The target is a FaeA/PapI family transcriptional regulator from Enterobacterales, and the binder is a nanobody.

Target sequence: MEGCNKGKQDNYSVIIDVIKYKFYCGEQWVSTRQIADAANMTIYQARQYLMSLSDAGVVIRAGGGKGGKVRWSLNY

Starting nanobody, numbered straight along the chain: QVQLVESGGGLVQAGGSLRLSCAASGYSLSTYDMGWFRQAPGKEREGVAAMNKDGSLALYADSVKGRFTISRDKGKNTVYLQMDSLKPEDTATYYCAAFNSDGRDPKPAHWGQGTQVTVSS

In silico complex, binder last:
């Protein structure tokens, strides 16, 4: 059983941990691509989760105006 | 009173290995996310590795991926940093840190005093 010996998190919790740990490594703002890579999901999947987290007030979306890259941080 | 105590630092030749330990006294680490940080002379302190409280997620700075491994032993109330293929640029004071795991506050709750790692070429 894949999750039995690894302590599986849900994808929302994994995304939150990725952002937090990137902050510990000196990156206050994290791109959608960085999150997708670290959480082992597609960029499209990560975007969907991040939009939901943003709607719930858990993450802050910054950048992404015309031509700019979207960045994410925790709302704490 | 809570204390984090690092050990295992020292002088090692390039290509060598060291294992750092961080033992807690005064309370259980089971409720903390744990991280390792380092600071080299003339540089800002940087995060090296972090692990959530149940050990299911670990992340690393790009500069150490594939060479360093964070782990924990909840039975011994200890967190480790296995450092392999060491390079002179890994020379730094290494600190362990404990973070509240609630996801709200990124500031460390507790720091160790640090252990020196020196990698000679």
């Amino acid at each position: 059983m894949e999750g039995c010996n690894k302590g599986k998190q849900d994808n929302y919790s994994v995304i939150i941990d990725v952002i937090k740990y990137k902050f510990y490594c000196g990156e206050q703002w994290v791109s959608t691509r960085q999150i997708a890579d670290a959480a082992n999901m597609t960029i499209y999947q990560a975007r969907q989760y991040l939009m939901s987290l943003s709607d719930a007030g858990v993450v802050i979306r910054a950048g992404g105006g015309k031509g700019g890259k979207v960045r994410w941080s925790l709302n704490y | 009173q809570v204390q984090l105590v690092e050990s295992g630092g020292g002088l090692v030749q390039a290509g060598g290995s060291l294992r750092l330990s961080c033992a807690a006294s005064g309370y259980s680490l089971s409720t903390y996310d744990m991280g390792w940080f380092r600071q080299a002379p003339g540089k800002e302190r940087e995060g090296v590795a972090a692990m959530n409280k149940d050990g299911s997620l670990a992340l690393y700075a790009d500069s150490v991926k594939g060479r360093f491994t964070i782990s924990r032993d909840k039975g011994k109330n200890t967190v480790y940093l296995q450092m392999d293929s060491l390079k002179p640029e890994d020379t730094a004071t290494y600190y362990c840190a404990a973070f509240n795991s609630d996801g709200r506050d990124p500031k460390p709750a507790h720091w160790g005093q640090g252990t020196q790692v020196t990698v000679s070429s």

Every structure and every binding outcome here was computed, not measured.

Trial 1 paired S56R + L59V, both in the nanobody's second CDR loop. Here's what the pair was predicted to do to this binder: it kept affinity about unchanged. The working design therefore stayed as it was. Neither Ser56 nor its arginine replacement held a steady contact with the target. Leu59 had rested against the target's Val18 and Tyr21; the shorter Val59 kept Tyr21, gave up Val18 and met Lys22 instead. Valine is still greasy, which may be why so little changed.

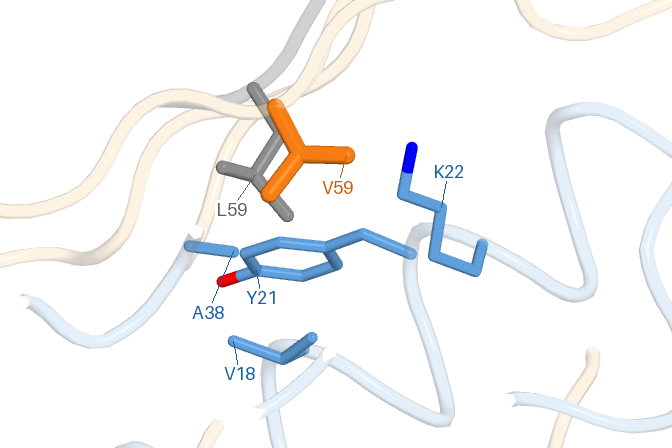
Close-up of L59V, with the old side chain in gray, the new one in orange, and the target's Val18, Tyr21, Lys22 and Ala38 in blue. These views use one predicted model apiece and draw its polar contacts as dashes; the text counts only contacts that most of the models share.

Trial 2 made one swap in the third CDR loop, G103Y. Carrying it, the binder was predicted to form a stronger interaction with the target than the working design did, so Tyr103 was carried forward. Gly103 has no side chain and had only grazed the target's Lys20. Tyr103 lay against the target's Ile16, Val58 and Leu74. Elsewhere, the binder's Asn52 gained a hydrogen bond to Gln9, and its Phe99 came to rest on Tyr21. The likely reason is that a large aromatic ring covered a greasy patch that glycine had left open.

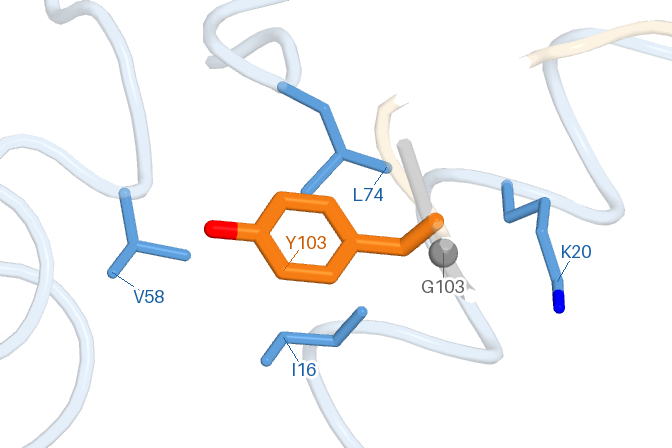
Close-up of G103Y beside the target's Ile16, Lys20, Val58 and Leu74.

Trial 3 moved one residue along the same loop, to R104Y. For this variant, predicted affinity fell far below that of the working design, which kept its arginine. Arg104 had only skimmed the target's Asn75 and Tyr76. The modelling gave no trustworthy placement for Tyr104, so the contacts can't explain the drop. What can be said is that the swap removed a positive charge and put a ring in its place.

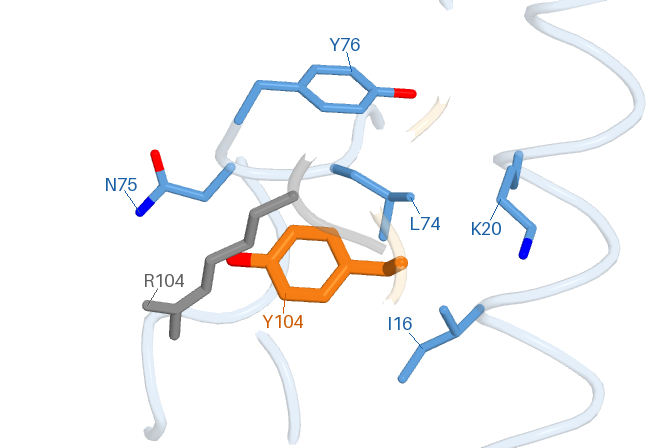
Close-up of R104Y, with the variant laid onto the earlier design's pose, near the target's Ile16, Lys20, Leu74, Asn75 and Tyr76.

Trial 4 combined D54S, in the second CDR loop, with Y103G, which put back the original glycine. The interaction made by the D54S + Y103G variant was predicted to lose strength against the working design, and neither swap was kept. Asp54 had brushed the target's Lys6, Gly7, Lys8 and Gln9, while Tyr103 had covered Ile16, Val58 and Leu74. The variant's pose was too uncertain to read new contacts from. Losing the tyrosine ring probably hurt, in line with trial 2, but the serine's share is unknown.

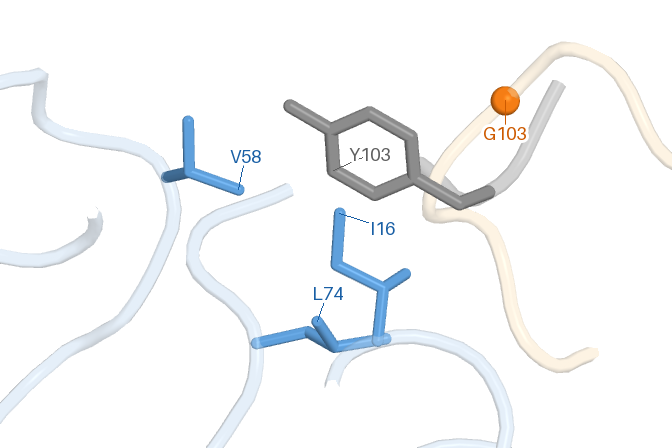
Close-up of Y103G beside the target's Ile16, Val58 and Leu74.

Trial 5 changed two neighbors in the third CDR loop, D105S + P106K. Here's what the pair was predicted to do to this binder: it raised affinity, and both swaps joined the working design. Asp105 had grazed the target's Tyr24; Ser105 grazed Tyr24 and Tyr76. Pro106 had rested on Phe23 and Tyr76 and had used its backbone to hydrogen-bond with Tyr24. Lys106 kept the first two contacts but lost that hydrogen bond. The contacts alone don't account for the gain, and this trial can't divide the credit.

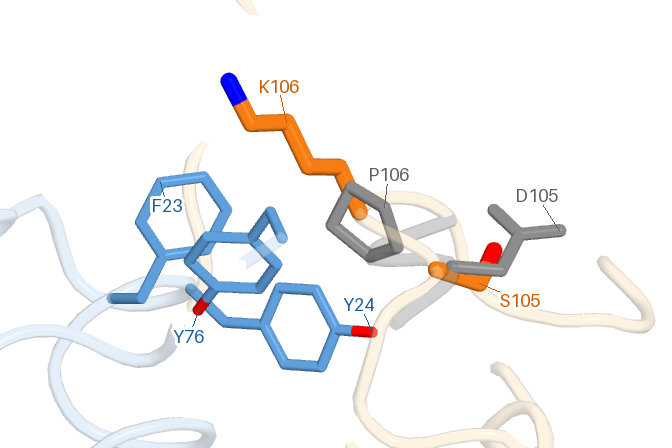
Close-up of D105S + P106K beside the target's Phe23, Tyr24 and Tyr76.

Trial 6 returned to position 104 with R104I. Carrying it, the binder was predicted to form a far weaker interaction than the working design did, so Arg104 stayed. Arg104 had lain against the target's Tyr76; Ile104 kept that contact and added Leu74. The binder's Asp33 also gained a salt bridge with Lys20, and Ser105 gained a backbone hydrogen bond to Tyr24. Against that, Tyr103 lost Ile16 and Val58, and Phe99 lost Tyr21. The new isoleucine may have cost more by disturbing its neighbors than it earned itself.

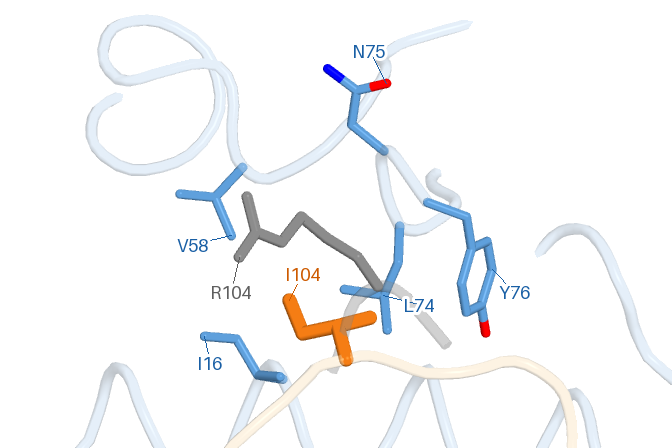
Close-up of R104I beside the target's Ile16, Val58, Leu74, Asn75 and Tyr76.

Trial 7 tested position 106 alone with K106P, restoring the original proline next to the newer Ser105. For this variant, predicted affinity fell relative to the working design, and Lys106 was retained. Pro106 touched the same target residues as lysine, Phe23 and Tyr76, and even regained the backbone hydrogen bond to Tyr24. On contacts alone it should have done at least as well. One possible reason is that lysine's long, positively charged chain suits these aromatic rings better than proline's small, uncharged one. Because only this residue changed, the trial gives lysine a benefit of its own.

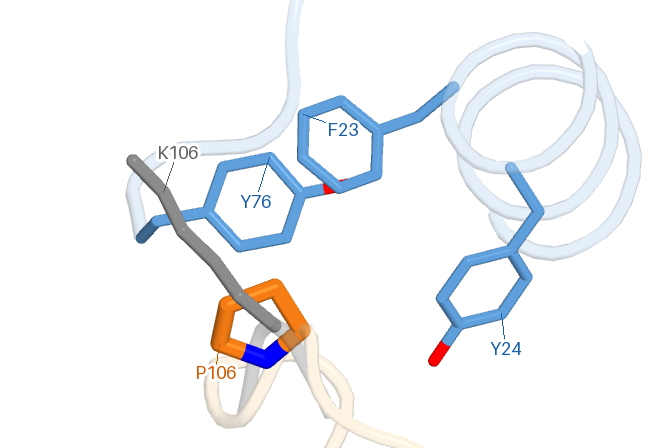
Close-up of K106P beside the target's Phe23, Tyr24 and Tyr76.

Trial 8 joined L59V, seen once before, to S105D, which put back the original aspartate. The interaction made by the L59V + S105D variant was predicted to lose strength against the working design, which stayed unchanged. Val59 kept Leu59's contacts with the target's Val18 and Tyr21 and added Lys22. Asp105 only grazed Lys20 and Tyr24. The binder's Leu57 gained Val14 and Asp17, and its Asp62 gained a salt bridge with Lys22. However, Phe99 lost Tyr21 and Pro108 lost Tyr24. Those lost aromatic contacts may have outweighed the gains, though the trial can't say which swap was to blame.

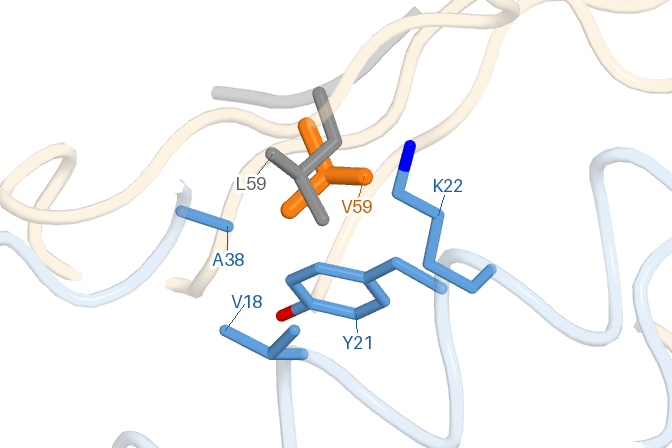
Close-up of L59V beside the target's Val18, Tyr21, Lys22 and Ala38.

Trial 9 placed leucine at two sites, D54L in the second CDR loop and F99L in the third. Here's what D54L + F99L was predicted to do to this binder: it raised affinity, and both leucines were carried forward. Asp54 had held no steady contact, whereas Leu54 settled against the target's Gly7, Lys8 and Gln9. Leu99 touched the same two residues as Phe99 had, Tyr21 and Tyr24. The new contact at position 54 is a plausible source of the gain, but the swaps came together, so neither can claim it.

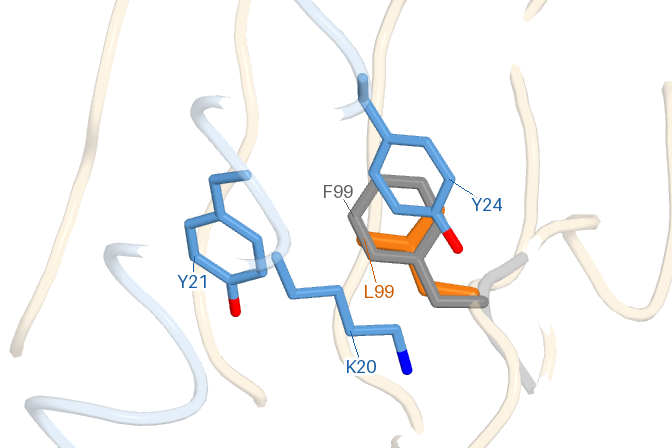
Close-up of F99L beside the target's Lys20, Tyr21 and Tyr24.

Trial 10 tried D33L, in the first CDR loop, with D102V, in the third. Carrying both, the binder was predicted to form a far weaker interaction than the working design did, so both aspartates remained. Asp33 had sat uncomfortably near the target's Asp17, a like charge, but it also hydrogen-bonded to Tyr21 and lay against it. Leu33 touched Asp17, Lys20 and Tyr21. Residue 102 only grazed Lys20 either way. The whole pose shifted: Gly47 and Asn52 lost their backbone hydrogen bonds to Tyr24 and Tyr21, and Asn52 also lost Gln9. New contacts from Phe37, Leu57 and Lys107 didn't make up for this. Leucine's side chain can't hydrogen-bond, which may be part of the cost.

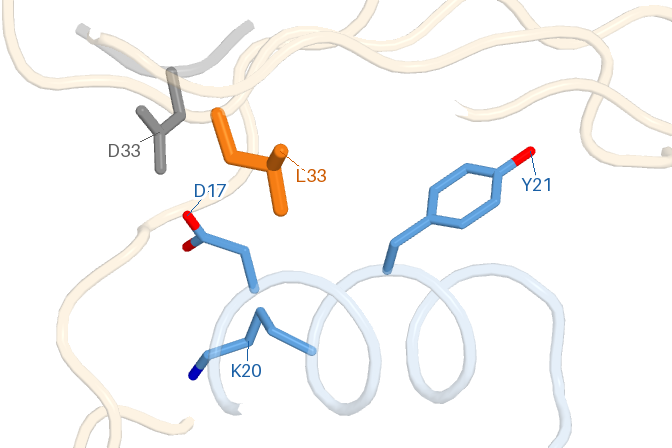
Close-up of D33L beside the target's Asp17, Lys20 and Tyr21.

Trial 11 took two second-loop positions together, N52H + L59Y. For this variant, predicted affinity fell relative to the working design, which was left alone. His52 kept both of asparagine's hydrogen bonds, to the target's Gln9 and, through its backbone, to Tyr21. Tyr59 kept Tyr21 and gained Cys25 and a hydrogen bond to Lys22, but lost Val18 and Ala38. Nearby, Leu54 lost Lys8. The larger, more polar tyrosine may have suited the greasy spot beneath Leu59 less well, though the histidine can't be ruled out.

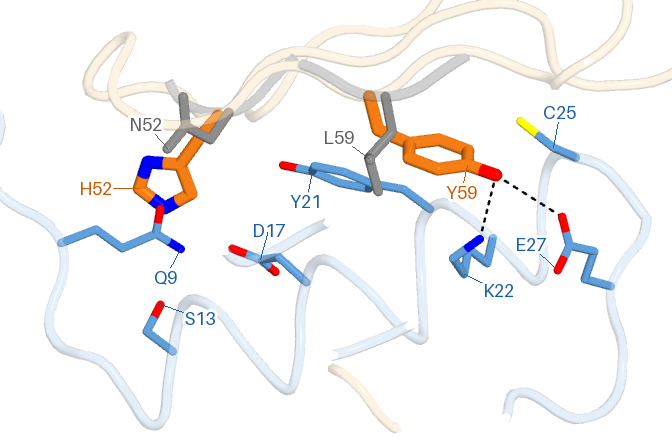
Close-up of N52H + L59Y beside the target's Gln9, Ser13, Asp17, Tyr21, Lys22, Cys25 and Glu27.

Trial 12 changed only S105Q. The interaction made by this variant was predicted to keep roughly the strength of the working design, so Ser105 stayed. Ser105 had skimmed the target's Lys20, Tyr24 and Tyr76; Gln105 skimmed only Tyr24. Meanwhile, Lys106 gained a backbone hydrogen bond to Tyr24. Both side chains are polar and uncharged, and neither was held firmly, which fits the small effect.

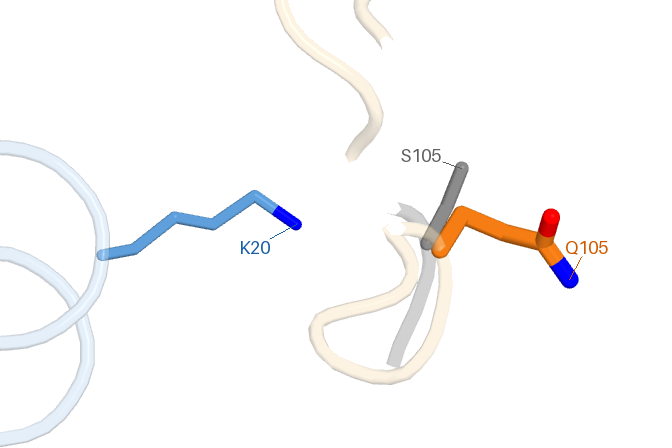
Close-up of S105Q beside the target's Lys20.

Trial 13 changed two third-loop residues, L99M + P108S. Here's what the pair was predicted to do to this binder: it lowered affinity by a wide margin, and neither swap was adopted. Leu99 had rested on the target's Tyr21 and Tyr24, and Pro108 on Tyr24. The variant had no dependable modelled pose, so its contacts can't be read. Serine is smaller and more polar than proline and may cover Tyr24 poorly, but the two effects remain tangled.

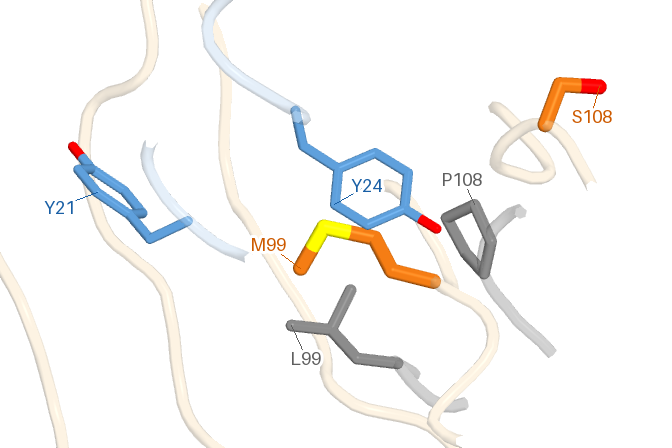
Close-up of L99M + P108S beside the target's Tyr21 and Tyr24.

Trial 14 reached across two loops with L59K + L99Y. Carrying both, the binder was predicted to form a far weaker interaction than the working design did, and both leucines stayed. Leu59 had covered the target's Val18, Tyr21 and Ala38, and Leu99 had covered Tyr21 and Tyr24. Again the model was too unsure of the pose to show what replaced them. A charged lysine is a doubtful fit for Leu59's greasy surroundings, but the tyrosine may share the blame.

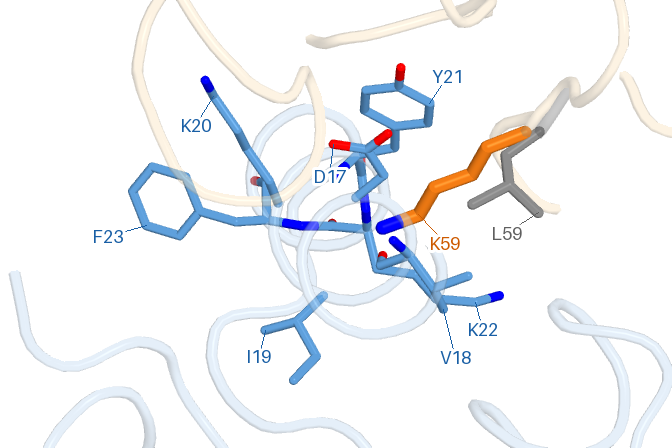
Close-up of L59K, with the variant laid onto the earlier design's pose, near the target's Asp17, Val18, Ile19, Lys20, Tyr21, Lys22 and Phe23.

Trial 15 altered the second CDR loop with M51I + L57Q. For this variant, predicted affinity fell far below that of the working design, which kept both residues. Position 51 only grazed the target's Tyr21 before and after. Leu57 had lain against Val18 and Tyr21, whereas Gln57 touched only Val14. Asn52 also lost its backbone hydrogen bond to Tyr21, and Leu59 lost Ala38. Putting a polar side chain where a greasy one had been is the likelier cause, though M51I was never tested alone.

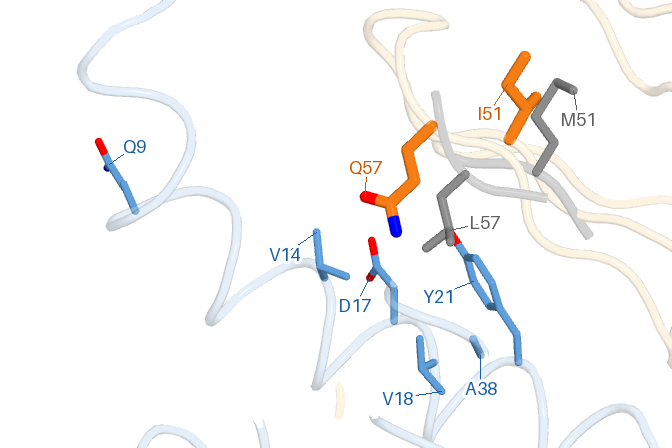
Close-up of M51I + L57Q beside the target's Gln9, Val14, Asp17, Val18, Tyr21 and Ala38.

Trial 16 brought back L59Y, this time with L54K. The interaction made by the L54K + L59Y variant was predicted to be far weaker than that of the working design, and the leucines were kept. Lys54 formed a salt bridge with the target's Asp10 but gave up Leu54's contacts with Gly7, Lys8 and Gln9. Asn52 lost its hydrogen bond to Gln9. Tyr59 made the same contacts as in trial 11, including the hydrogen bond to Lys22. The new salt bridge evidently didn't repay these losses in the prediction, but the shares can't be separated.

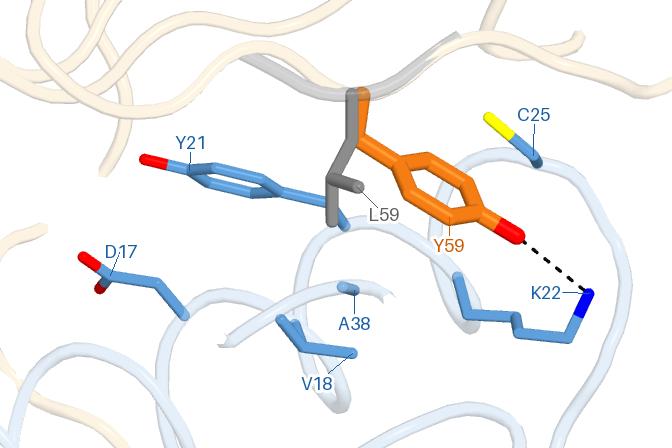
Close-up of L59Y beside the target's Asp17, Val18, Tyr21, Lys22, Cys25 and Ala38.

Trial 17 combined Y103G + S105Y, in effect moving the tyrosine two places along the loop. Here's what that was predicted to do to this binder: it lowered affinity by a wide margin, so the working design stood. Gly103 barely reached the target's Leu74 and Tyr76, leaving Ile16 and Val58 uncovered. Tyr105 only skimmed Tyr24. Asp33 gained a salt bridge with Lys20, and Lys106 a backbone hydrogen bond to Tyr24, without rescuing the result. The ring at 105 apparently didn't replace the one lost at 103.

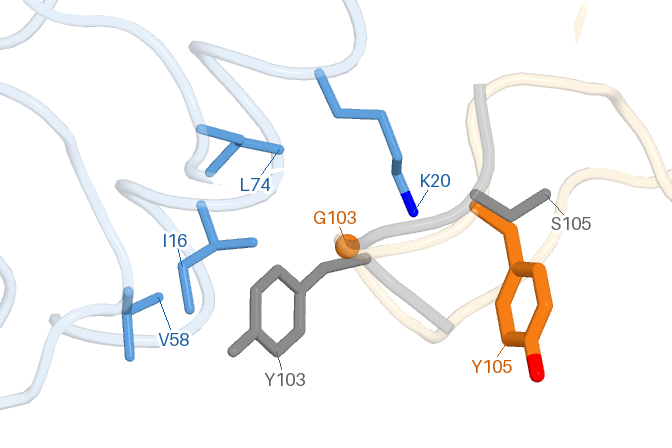
Close-up of Y103G + S105Y beside the target's Ile16, Lys20, Val58 and Leu74.

Trial 18 isolated position 52 with N52Y. Carrying it, the binder was predicted to form a far weaker interaction than the working design did, and Asn52 was kept. Asn52 had hydrogen-bonded to the target's Gln9 and, through its backbone, to Tyr21. Tyr52 lost both bonds and lay against Asp17. Leu54 lost Lys8 and Gln9, and Asp33 lost its hydrogen bond to Tyr21. A new backbone hydrogen bond from Val48 to Tyr21 and a Leu57 contact with Val14 weren't enough. Tyrosine's bulk probably disturbed this crowded stretch.

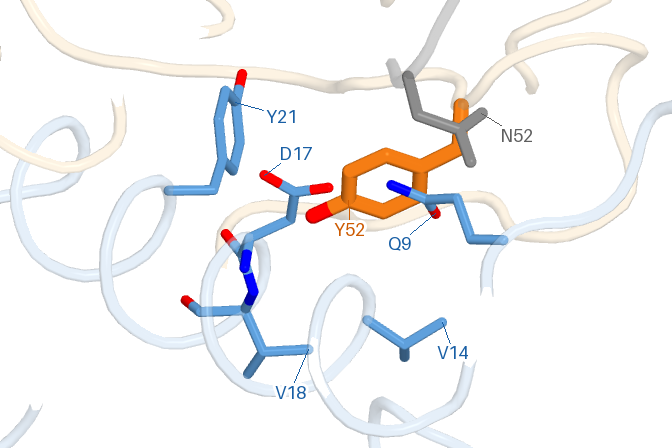
Close-up of N52Y beside the target's Gln9, Val14, Asp17, Val18 and Tyr21.

Trial 19 set A50Y, in the second CDR loop, beside R104K, in the third. For this variant, predicted affinity fell far below that of the working design, which kept Ala50 and Arg104. Ala50 had touched only the target's Tyr21. Tyr50 touched Asp17, Tyr21 and Tyr24 and hydrogen-bonded to Asp17, while Lys104 rested on Tyr76. Yet the pose shifted, costing the backbone hydrogen bonds from Gly47 to Tyr24 and from Asn52 to Tyr21. New polar links from Asp33 to Lys20 and from Asn52 to Asp17 didn't compensate. A large ring in alanine's small space may have forced the move, although R104K could have contributed.

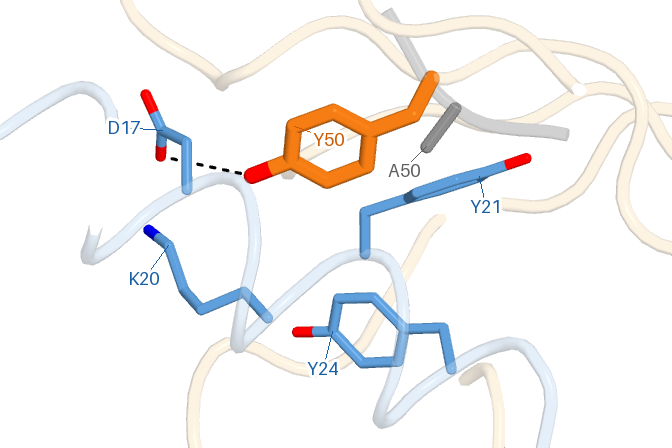
Close-up of A50Y beside the target's Asp17, Lys20, Tyr21 and Tyr24.

The best design was therefore the one reached in trial 9. It carries D54L, F99L, G103Y, D105S and P106K, and its predicted affinity was far better than the start's.

Final nanobody: QVQLVESGGGLVQAGGSLRLSCAASGYSLSTYDMGWFRQAPGKEREGVAAMNKLGSLALYADSVKGRFTISRDKGKNTVYLQMDSLKPEDTATYYCAALNSDYRSKKPAHWGQGTQVTVSS

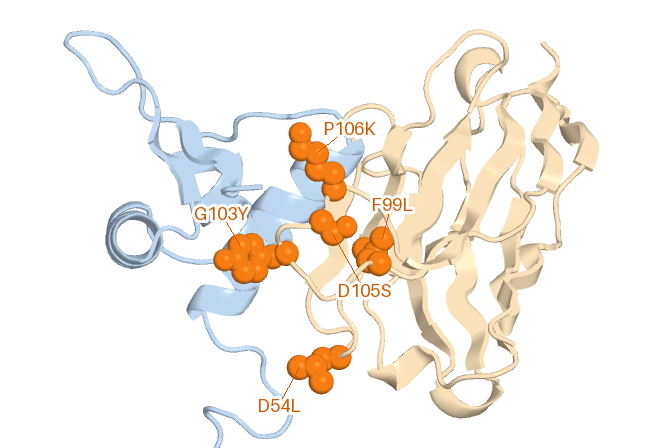
The whole final complex, with the target in pale blue, the binder in pale orange, and the side chains that differ from the start as orange spheres.

What does this target want from a binder? The predictions favor greasy side chains over the target's Val18, Tyr21, Tyr24 and Ala38. In the working design, leucines at 57, 59 and 99 filled that role. Valine at 59 was tolerated in one pairing but not in another, and every pairing with tyrosine or lysine there did worse. Position 103 wants a large aromatic ring over Ile16, Val58 and Leu74: tyrosine helped by itself, and both variants that removed it lost ground.

Lysine is favored at 106, beside Phe23 and Tyr76, on the strength of a single-swap test. At 105, small or polar uncharged residues seem sufficient. Leucine at 54 looks useful against Gly7, Lys8 and Gln9, but it was never tested alone. Arginine is favored at 104, where tyrosine and isoleucine each failed badly on their own. Asparagine is favored at 52, where tyrosine alone did the same; Asp33 and Ala50 also look worth keeping, though each was tested only alongside another swap.

The main things to avoid are bulky residues in the tight second loop, polar replacements for its buried leucines, and any swap that costs the backbone hydrogen bonds to Tyr21 and Tyr24. New contacts alone are a poor guide: several variants gained a salt bridge or a hydrogen bond and were still predicted to bind less well.